# Substitutions at the interface of a minibinder and a DUF4440 protein

The target was a DUF4440 domain-containing protein from Burkholderiales.

Target sequence: MAEPLQNVTALPSDLLAAMQARRQALLQMDLERIAPLLDESLRYTHSNGACEDKAGYLAALRRGDYRYHAIDEQPVQAWPLGDGFWTTGEVRMQAIVHGRERHMHNRFLGVWRRTPTGLCLAAYCATPLAAR

Starting binder sequence: GNEELFLDKDFTDDERKKMARLFPEVMKKVKEKGGDPTPNELNDIVYDTMDENPEDFPAKEDGYNYKVMIMHRAAKKKLAQ

The predicted pose of the binder on its target:
Amino acid sequence: MAEPLQNVTALPSDLLAAMQARRQALLQMDLERIAPLLDESLRYTHSNGACEDKAGYLAALRRGDYRYHAIDEQPVQAWPLGDGFWTTGEVRMQAIVHGRERHMHNRFLGVWRRTPTGLCLAAYCATPLAAR
Amino acid sequence: GNEELFLDKDFTDDERKKMARLFPEVMKKVKEKGGDPTPNELNDIVYDTMDENPEDFPAKEDGYNYKVMIMHRAAKKKLAQ
Repeated sequence: MAEPLQNVTALPSDLLAAMQARRQALLQMDLERIAPLLDESLRYTHSNGACEDKAGYLAALRRGDYRYHAIDEQPVQAWPLGDGFWTTGEVRMQAIVHGRERHMHNRFLGVWRRTPTGLCLAAYCATPLAAR
Repeated sequence: GNEELFLDKDFTDDERKKMARLFPEVMKKVKEKGGDPTPNELNDIVYDTMDENPEDFPAKEDGYNYKVMIMHRAAKKKLAQ
């Protein structure tokens, strides 16, 4: 049996809270709040193909390589994956990337693993979306 | 020309031509910087080159970063030859 399809209005409350916490922590550049939301095995793939592990991703944020001003994730769907989830959806972002203002519209895929402290992002991949 | 590099089902003919015109400018900057950019360096070169051509590539238009991705791929393909 294929795993159930869910949309943003039906997301499990703990997943929704984790995604919201990640967005809020990124907008505030709060590394102490970002770090516990990232799994130790994190692989974060940016839309340009650059891939970072947890230490690399946090170092890039600390350097100011990415400074987010707006993050709008909609629509979002999620599927169970063991006791965690995988997610897919669209994100529009306004950010300063390497000192340059960028407006981005991507499709993303994320994997959230359940740990003793809660849901942690273990994988993330984004790809740019064409105009309509 | 370079139009065949930009045959993409999501581009209009006009968009394809604009991409093809931009491509030599991107490749010139890539070569000036040593011809072996990291993904971030190449992305920055593409963004900067598109930003220099705002009539063809308005920065807030939908699909802007999609065009960056396609140009990035074309540049990588050219460098692999």

Every structure and every effect on binding described here came from computational prediction, and none was measured.

## Binder helices 2 and 3

Step 1 combined two substitutions in the binder, Y to Q at position 47 and M to K at position 69. Y47, in helix 2, had rested against target R102, and M69, in helix 3, against target P128. The variant was expected to be a far weaker binder, so the starting design remained the current lead. No reliable complex was predicted. Replacing hydrophobic surfaces with polar ones probably cost packing, although neither substitution could be blamed alone.

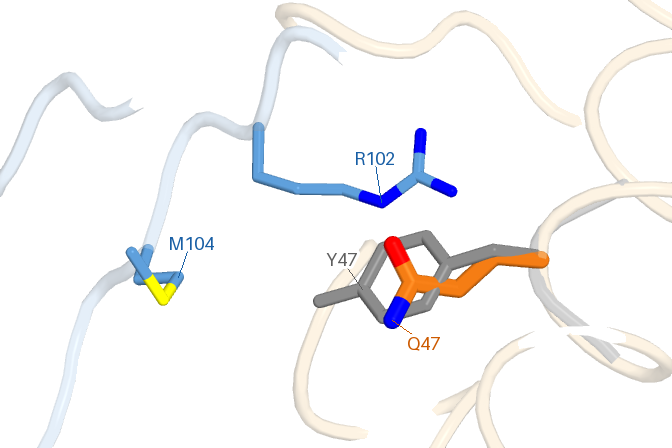
Y to Q at binder position 47, overlaid on the earlier pose near target R102 and M104, with the old side chain gray, the new one orange and target residues blue. Each close-up shows one of several predicted models, with close polar atoms joined by dashes; some don't hold up in repeat predictions, and the text doesn't count them.

Step 2 changed D to Y at position 48 in helix 2, where the aspartate had formed salt bridges with target R100 and R102. The prediction was for a much weaker binder, with no dependable placement on the target. A bulky, neutral ring was probably a poor replacement for a negative charge beside these arginines.

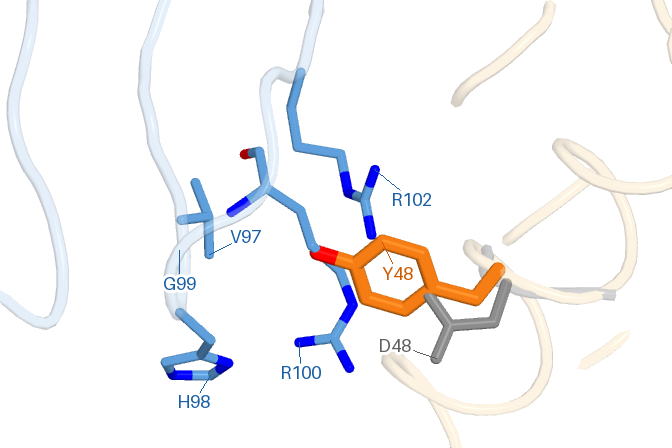
D to Y at position 48, overlaid on the earlier pose near target H98, R100 and R102.

In step 3 the substitution was Y to R at position 66 in helix 3, whose ring had lain along target P128, L129 and A130. This design was expected to bind far more weakly, and its bound arrangement was uncertain. That nonpolar stretch likely suited an aromatic face better than a flexible, charged chain.

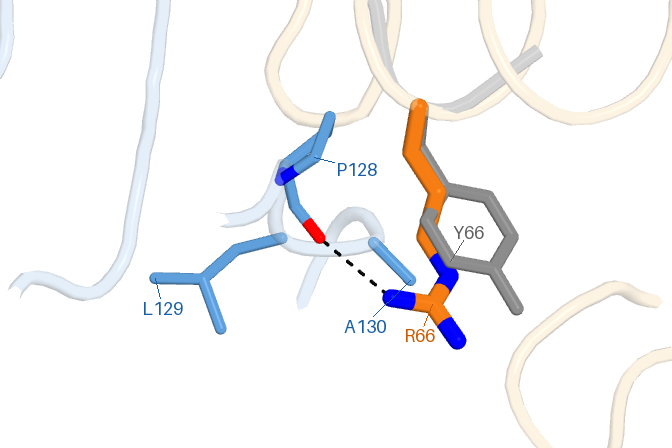
Y to R at position 66, with target P128, L129 and A130.

Step 4 changed P to V at position 39, early in helix 2, where proline had touched target A50. The variant was expected to be a stronger binder and became the current lead. V39 kept that contact and also reached target N48, suggesting that a small branched side chain fitted this surface more fully.

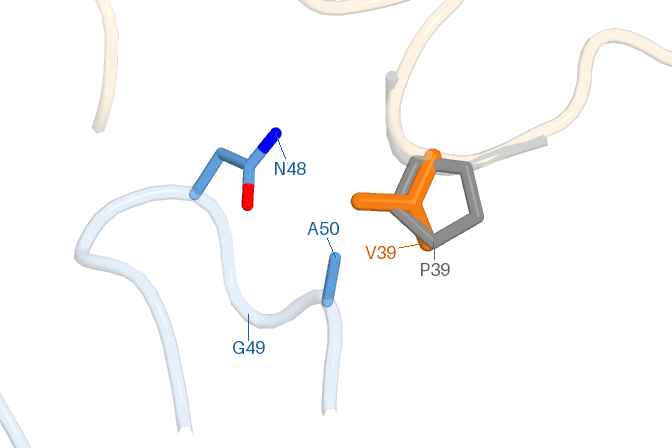
P to V at position 39, with target N48, G49 and A50.

## Helix 3 and the binder's loops

Step 5 made the substitution Y to R at position 66 in the design carrying V39, again removing the ring from target P128, L129 and A130. A far weaker binder was predicted. This time R66 lay along the same stretch and hydrogen-bonded to the backbone of P128. Reaching the same neighbours apparently did not replace the fit of a flat ring.

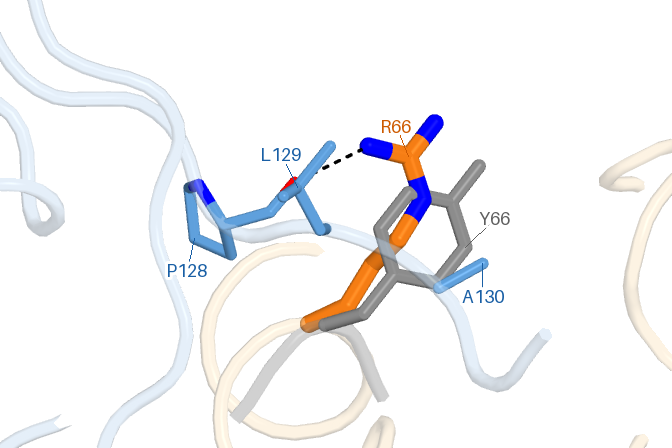
Y to R at position 66, beside target P128, L129 and A130.

Step 6 paired D to W at position 62 with N to M at position 65. D62, in a loop, had made a salt bridge with target R92 and touched A131. N65, in helix 3, had nestled against target M104 and P128 while hydrogen-bonding to N106 and the backbone of H105. The pair was expected to give a much weaker binder. W62 leaned on target R92, H103 and M104, while M65 only grazed the surface. Helix 2 also traded contacts, with binder N40 and D44 losing hydrogen bonds as N43 and Y47 gained them. Hydrophobic bulk seemed unable to stand in for the specific polar pairings.

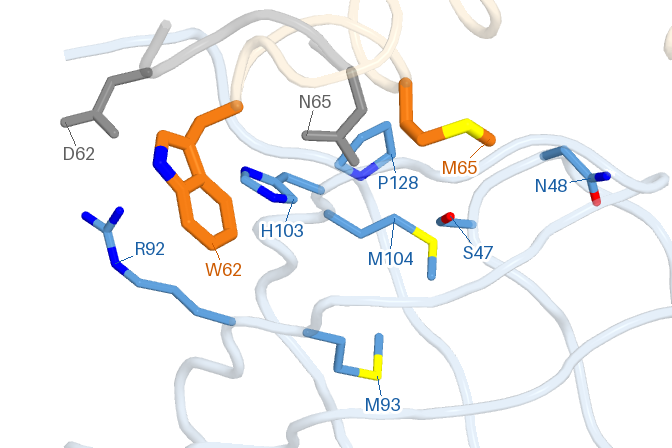
D to W at position 62 and N to M at position 65, with target R92, H103, M104 and P128.

Step 7 changed N to A at position 65 alone, removing the amide that had bonded to target H105 and N106. Predicted binding was far weaker than for the current lead. A65 retained only the contact with target P128, which suggested that the amide's hydrogen bonds and close fit helped anchor helix 3.

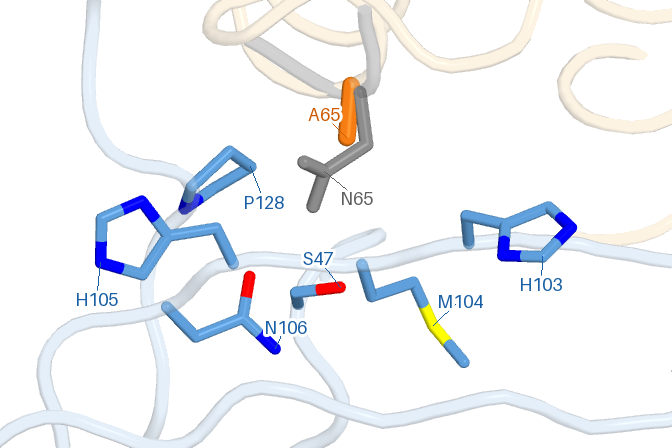
N to A at position 65, with target M104, H105, N106 and P128.

Step 8 brought together D to N at position 10 and K to A at position 77. D10, in a loop, had touched target A130, whereas K77 in helix 3 had no lasting contact with the target. The result was expected to be a stronger binder, and both substitutions joined V39 in the current lead. N10 still touched A130 and A77 gained no partner, so the contacts did not explain the improvement or show which substitution caused it.

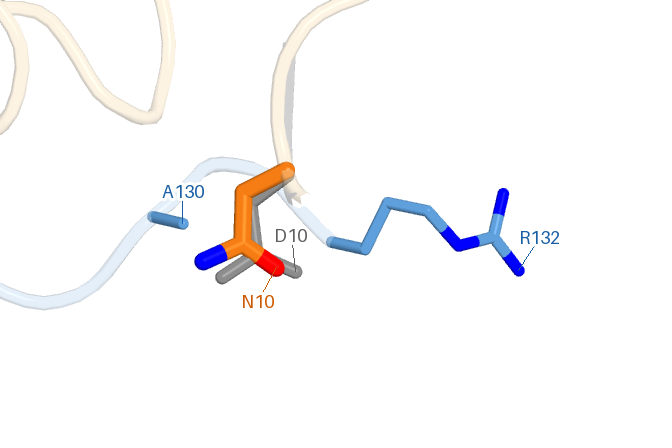
D to N at position 10, with target A130 and R132.

Step 9 changed N to S at position 65 and Y to F at position 66. The asparagine had bonded to target H105 and N106, and the tyrosine had covered target P128 through A130. Together these were expected to make a far weaker binder. F66 preserved the ring's contacts, but S65 only brushed its neighbours. Serine was plausibly too short to supply the hydrogen bonds, though a cost from losing the tyrosine hydroxyl could not be excluded.

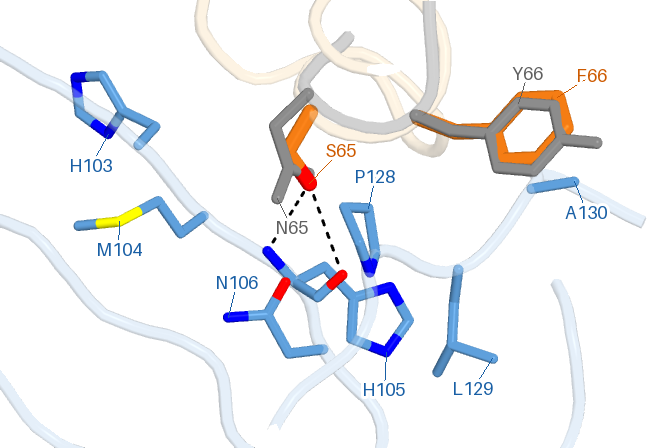
N to S at position 65 and Y to F at position 66, with target H105, N106 and P128 through A130.

In step 10, D to Y at position 62 replaced the carboxylate that had paired with target R92. The variant was expected to be a much weaker binder. Y62 lay against target R92 and H105, while binder D44 and D48 lost packing against target H98 and R100, respectively. The salt bridge may therefore have helped to position the whole binder.

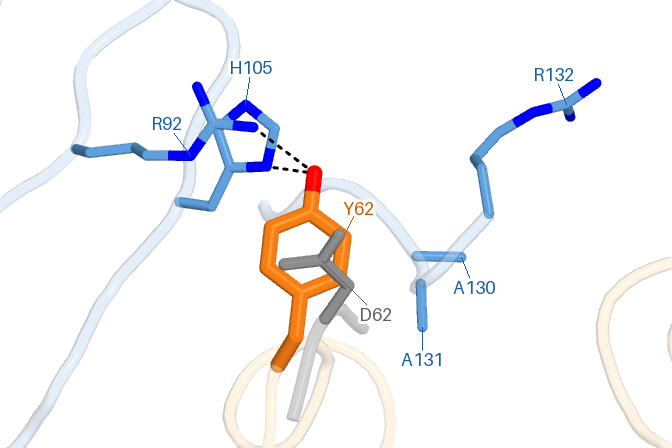
D to Y at position 62, with target R92, H105 and A131.

## The target surface around R92, H98 and P128

Step 11 changed D to L at position 44 in helix 2. The aspartate had hydrogen-bonded to target H98 and formed a salt bridge with R100. Far weaker binding was expected, and the variant could not be placed reliably. Leucine has a similar branched shape but can make neither interaction, so polarity and charge probably mattered here.

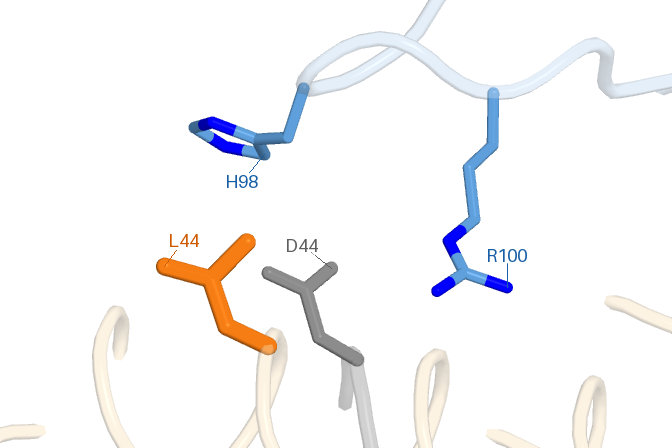
D to L at position 44, with target H98 and R100.

Step 12 combined N to R at position 40 with N to D at position 65. N40, in helix 2, had hydrogen-bonded to target N48 and touched H98, and N65 had bonded to target H105 and N106. This design was expected to be a weaker binder and was set aside. R40 now bonded to target H98, while binder D44 lost its bond to that histidine. D65 gave up the amide's hydrogen bonds and paired with target R102. New salt bridges also linked binder E15 and D51 to target R132 and R100, respectively, but apparently did not repay the losses.

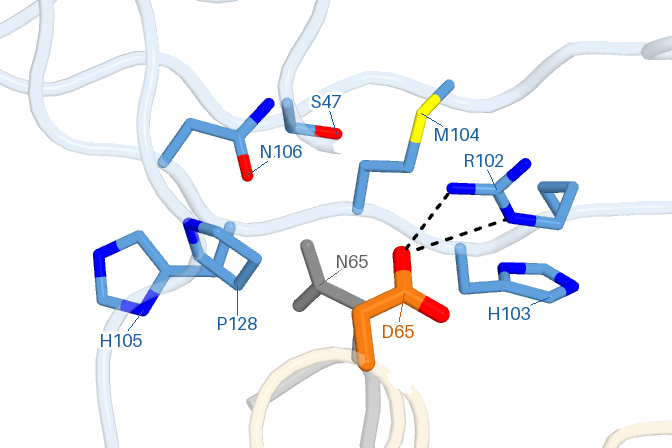
N to D at position 65, with target R102, H105, N106 and P128.

Step 13 returned to Y to R at position 66, now with N10 and A77 present, where the ring still lay on target P128, L129 and A130. Once more a far weaker binder was expected, and no trustworthy complex emerged. The same outcome in different backgrounds pointed to a local mismatch between arginine and this nonpolar patch.

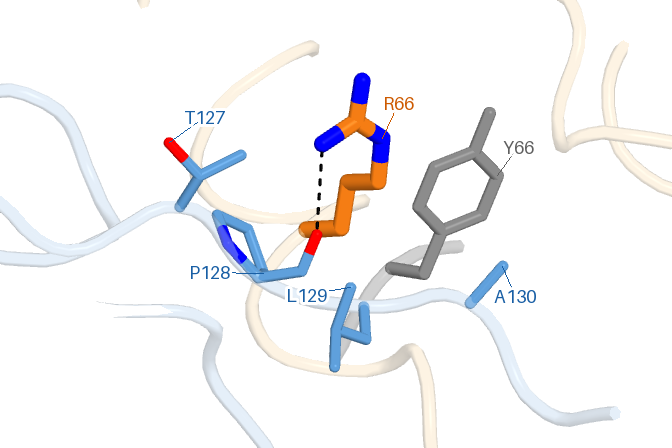
Y to R at position 66, with target T127 through A130.

Step 14 changed V to I at position 39 and D to Y at position 62. V39 had touched target N48 and A50, and D62 had paired with target R92. The combination was predicted to be a much weaker binder. I39 had no persistent contact, whereas Y62 spread across target R92 and H103 through H105 and hydrogen-bonded to Q94. Binder K60 also gained a backbone hydrogen bond with target H103. Since Y62 alone had been costly in step 10, the missing salt bridge was a likely cause, and the effect of I39 stayed unclear.

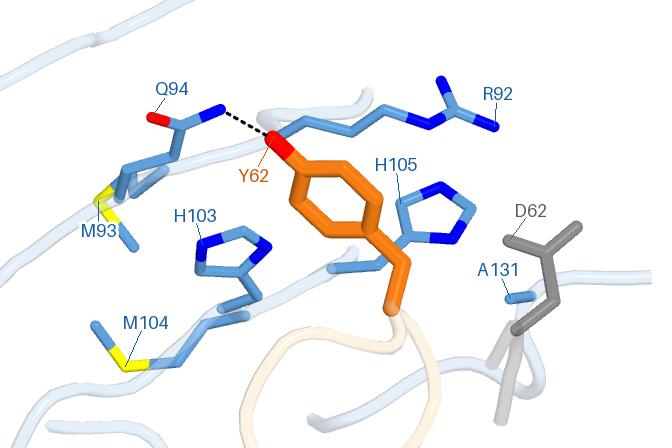
D to Y at position 62, with target R92, Q94 and H103 through H105.

Step 15 made two helix 2 substitutions, D to Y at position 44 and Y to A at position 47. D44 had engaged target H98 and R100, and Y47 had lain against target R102. The variant was expected to bind far more weakly and had no well-defined position on the target. Either the lost charge or the lost ring at position 47 could have been responsible.

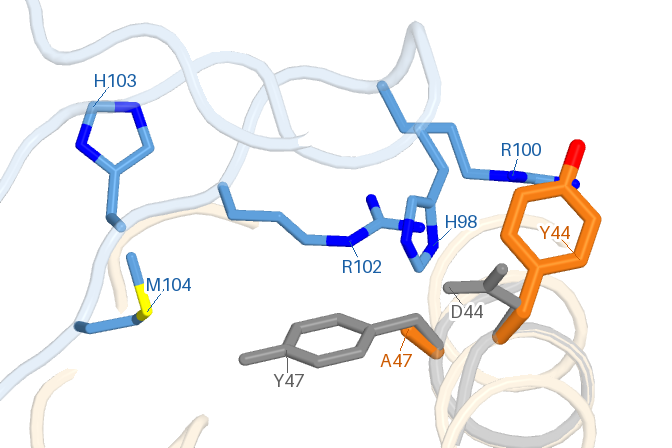
D to Y at position 44 and Y to A at position 47, overlaid on the earlier pose near target H98, R100 and R102.

Step 16 introduced N to D at position 65 by itself, replacing the amide bonded to target H105 and N106. The expectation was a far weaker binder. D65 touched only target P128, and binder D44 lost its hold on target H98. Aspartate matches asparagine in size but its charged side chain cannot donate a hydrogen bond. Taken with the alanine, serine and methionine variants, this suggested a need for a donor with just the reach of asparagine.

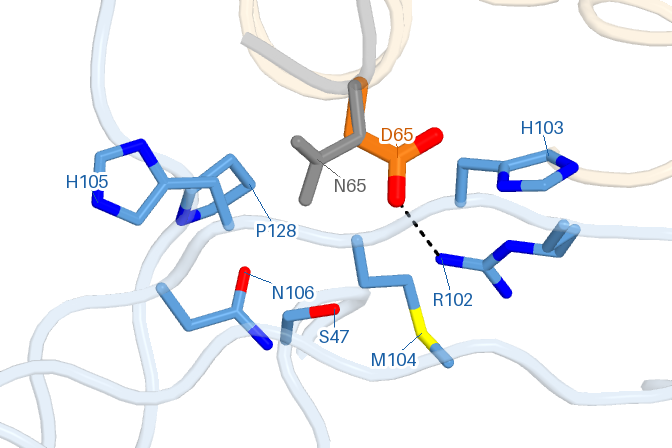
N to D at position 65, with target M104, H105, N106 and P128.

## Helix 2 and the target's N48 loop

Step 17 changed N to E at position 43 in helix 2, where the asparagine had rested against target N48. Expected to be a stronger binder, this variant became the current lead. E43 kept the packing and added a hydrogen bond to N48. Its extra length probably brought an acceptor within reach, and its charge may have suited the nearby target R102.

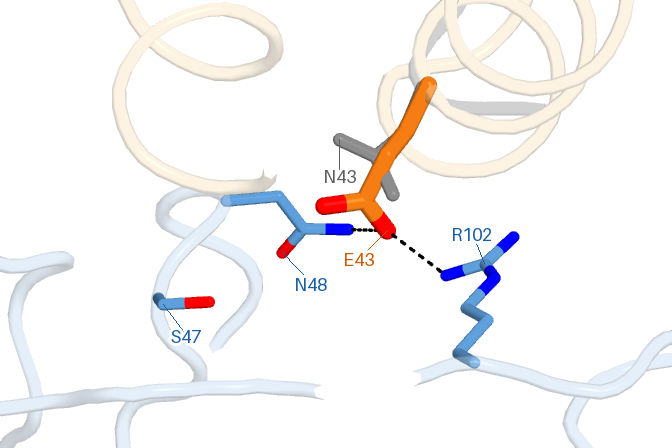
N to E at position 43, with target S47, N48 and R102.

Step 18 paired Y to H at position 47 with D to N at position 48. In the current lead, Y47 lay against target R102 and D48 formed a salt bridge with target R100. A much weaker binder was predicted, with no credible bound arrangement. Although both substitutions looked conservative, a smaller ring and a neutral amide together probably offered the arginines too little.

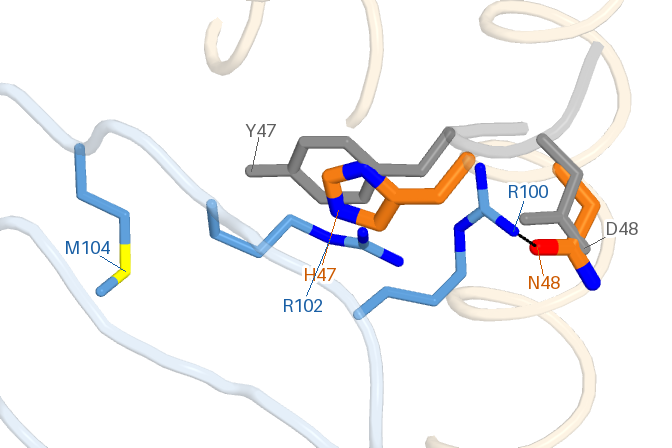
Y to H at position 47 and D to N at position 48, overlaid on the earlier pose near target R100, R102 and M104.

Step 19 changed V to T at position 39 and G to A at position 63. V39 had touched target N48, and G63, in a loop, had only skimmed target L129 through A131. The variant was expected to be a weaker binder and was not kept. T39 still met N48 and A63 settled against A130 and A131, so the contacts offered no clear explanation. The added hydroxyl or the loss of glycine's backbone freedom might have been the cost.

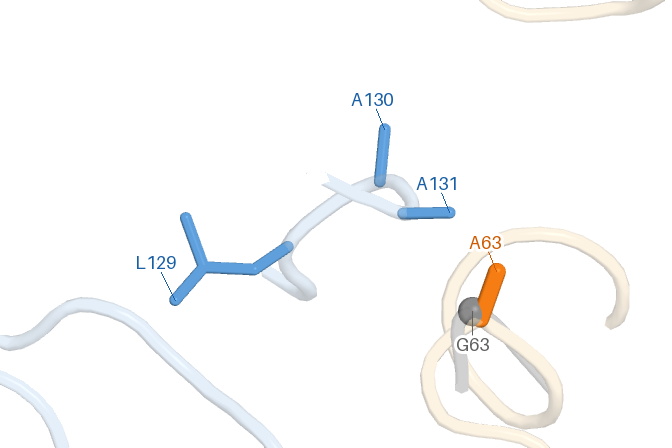
G to A at position 63, with target L129, A130 and A131.

## The interface as a whole

The best design was the one from step 17, which was expected to be a far stronger binder than the starting design. It carried D to N at position 10, P to V at position 39, N to E at position 43 and K to A at position 77, and its interface was predicted with confidence.

Final binder sequence: GNEELFLDKNFTDDERKKMARLFPEVMKKVKEKGGDPTVNELEDIVYDTMDENPEDFPAKEDGYNYKVMIMHRAAKAKLAQ

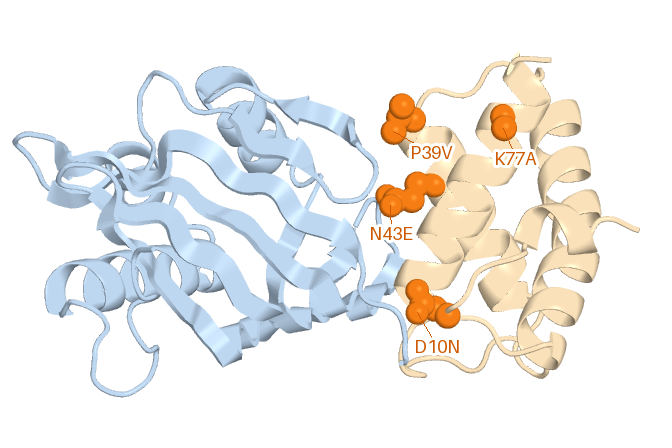
The final complex, with the target pale blue, the binder pale orange and side chains that differ from the start as orange spheres.

The predictions favored a binder that met the target's arginines with acidic side chains. In the final model, binder D44, D48 and D62 paired with target R102, R100 and R92, respectively, and D44 also hydrogen-bonded to target H98. On helix 3 they favored asparagine at position 65, bonding to target H105 and N106, and an aromatic ring at position 66, with tyrosine covering target P128 through A130. Binder Y47 and M69 added packing against target R102 and P128, although neither was varied alone.

The predicted gains traceable to single substitutions lay beside target N48, with a small branched hydrophobic residue, valine, at position 39 and a longer hydrogen-bond acceptor, glutamate, at position 43. The changes to avoid, by these predictions, were hydrophobic or aromatic replacements for the aspartates at positions 44, 48 and 62, arginine at position 66, and any loss of the amide at position 65, even when the replacement found new contacts.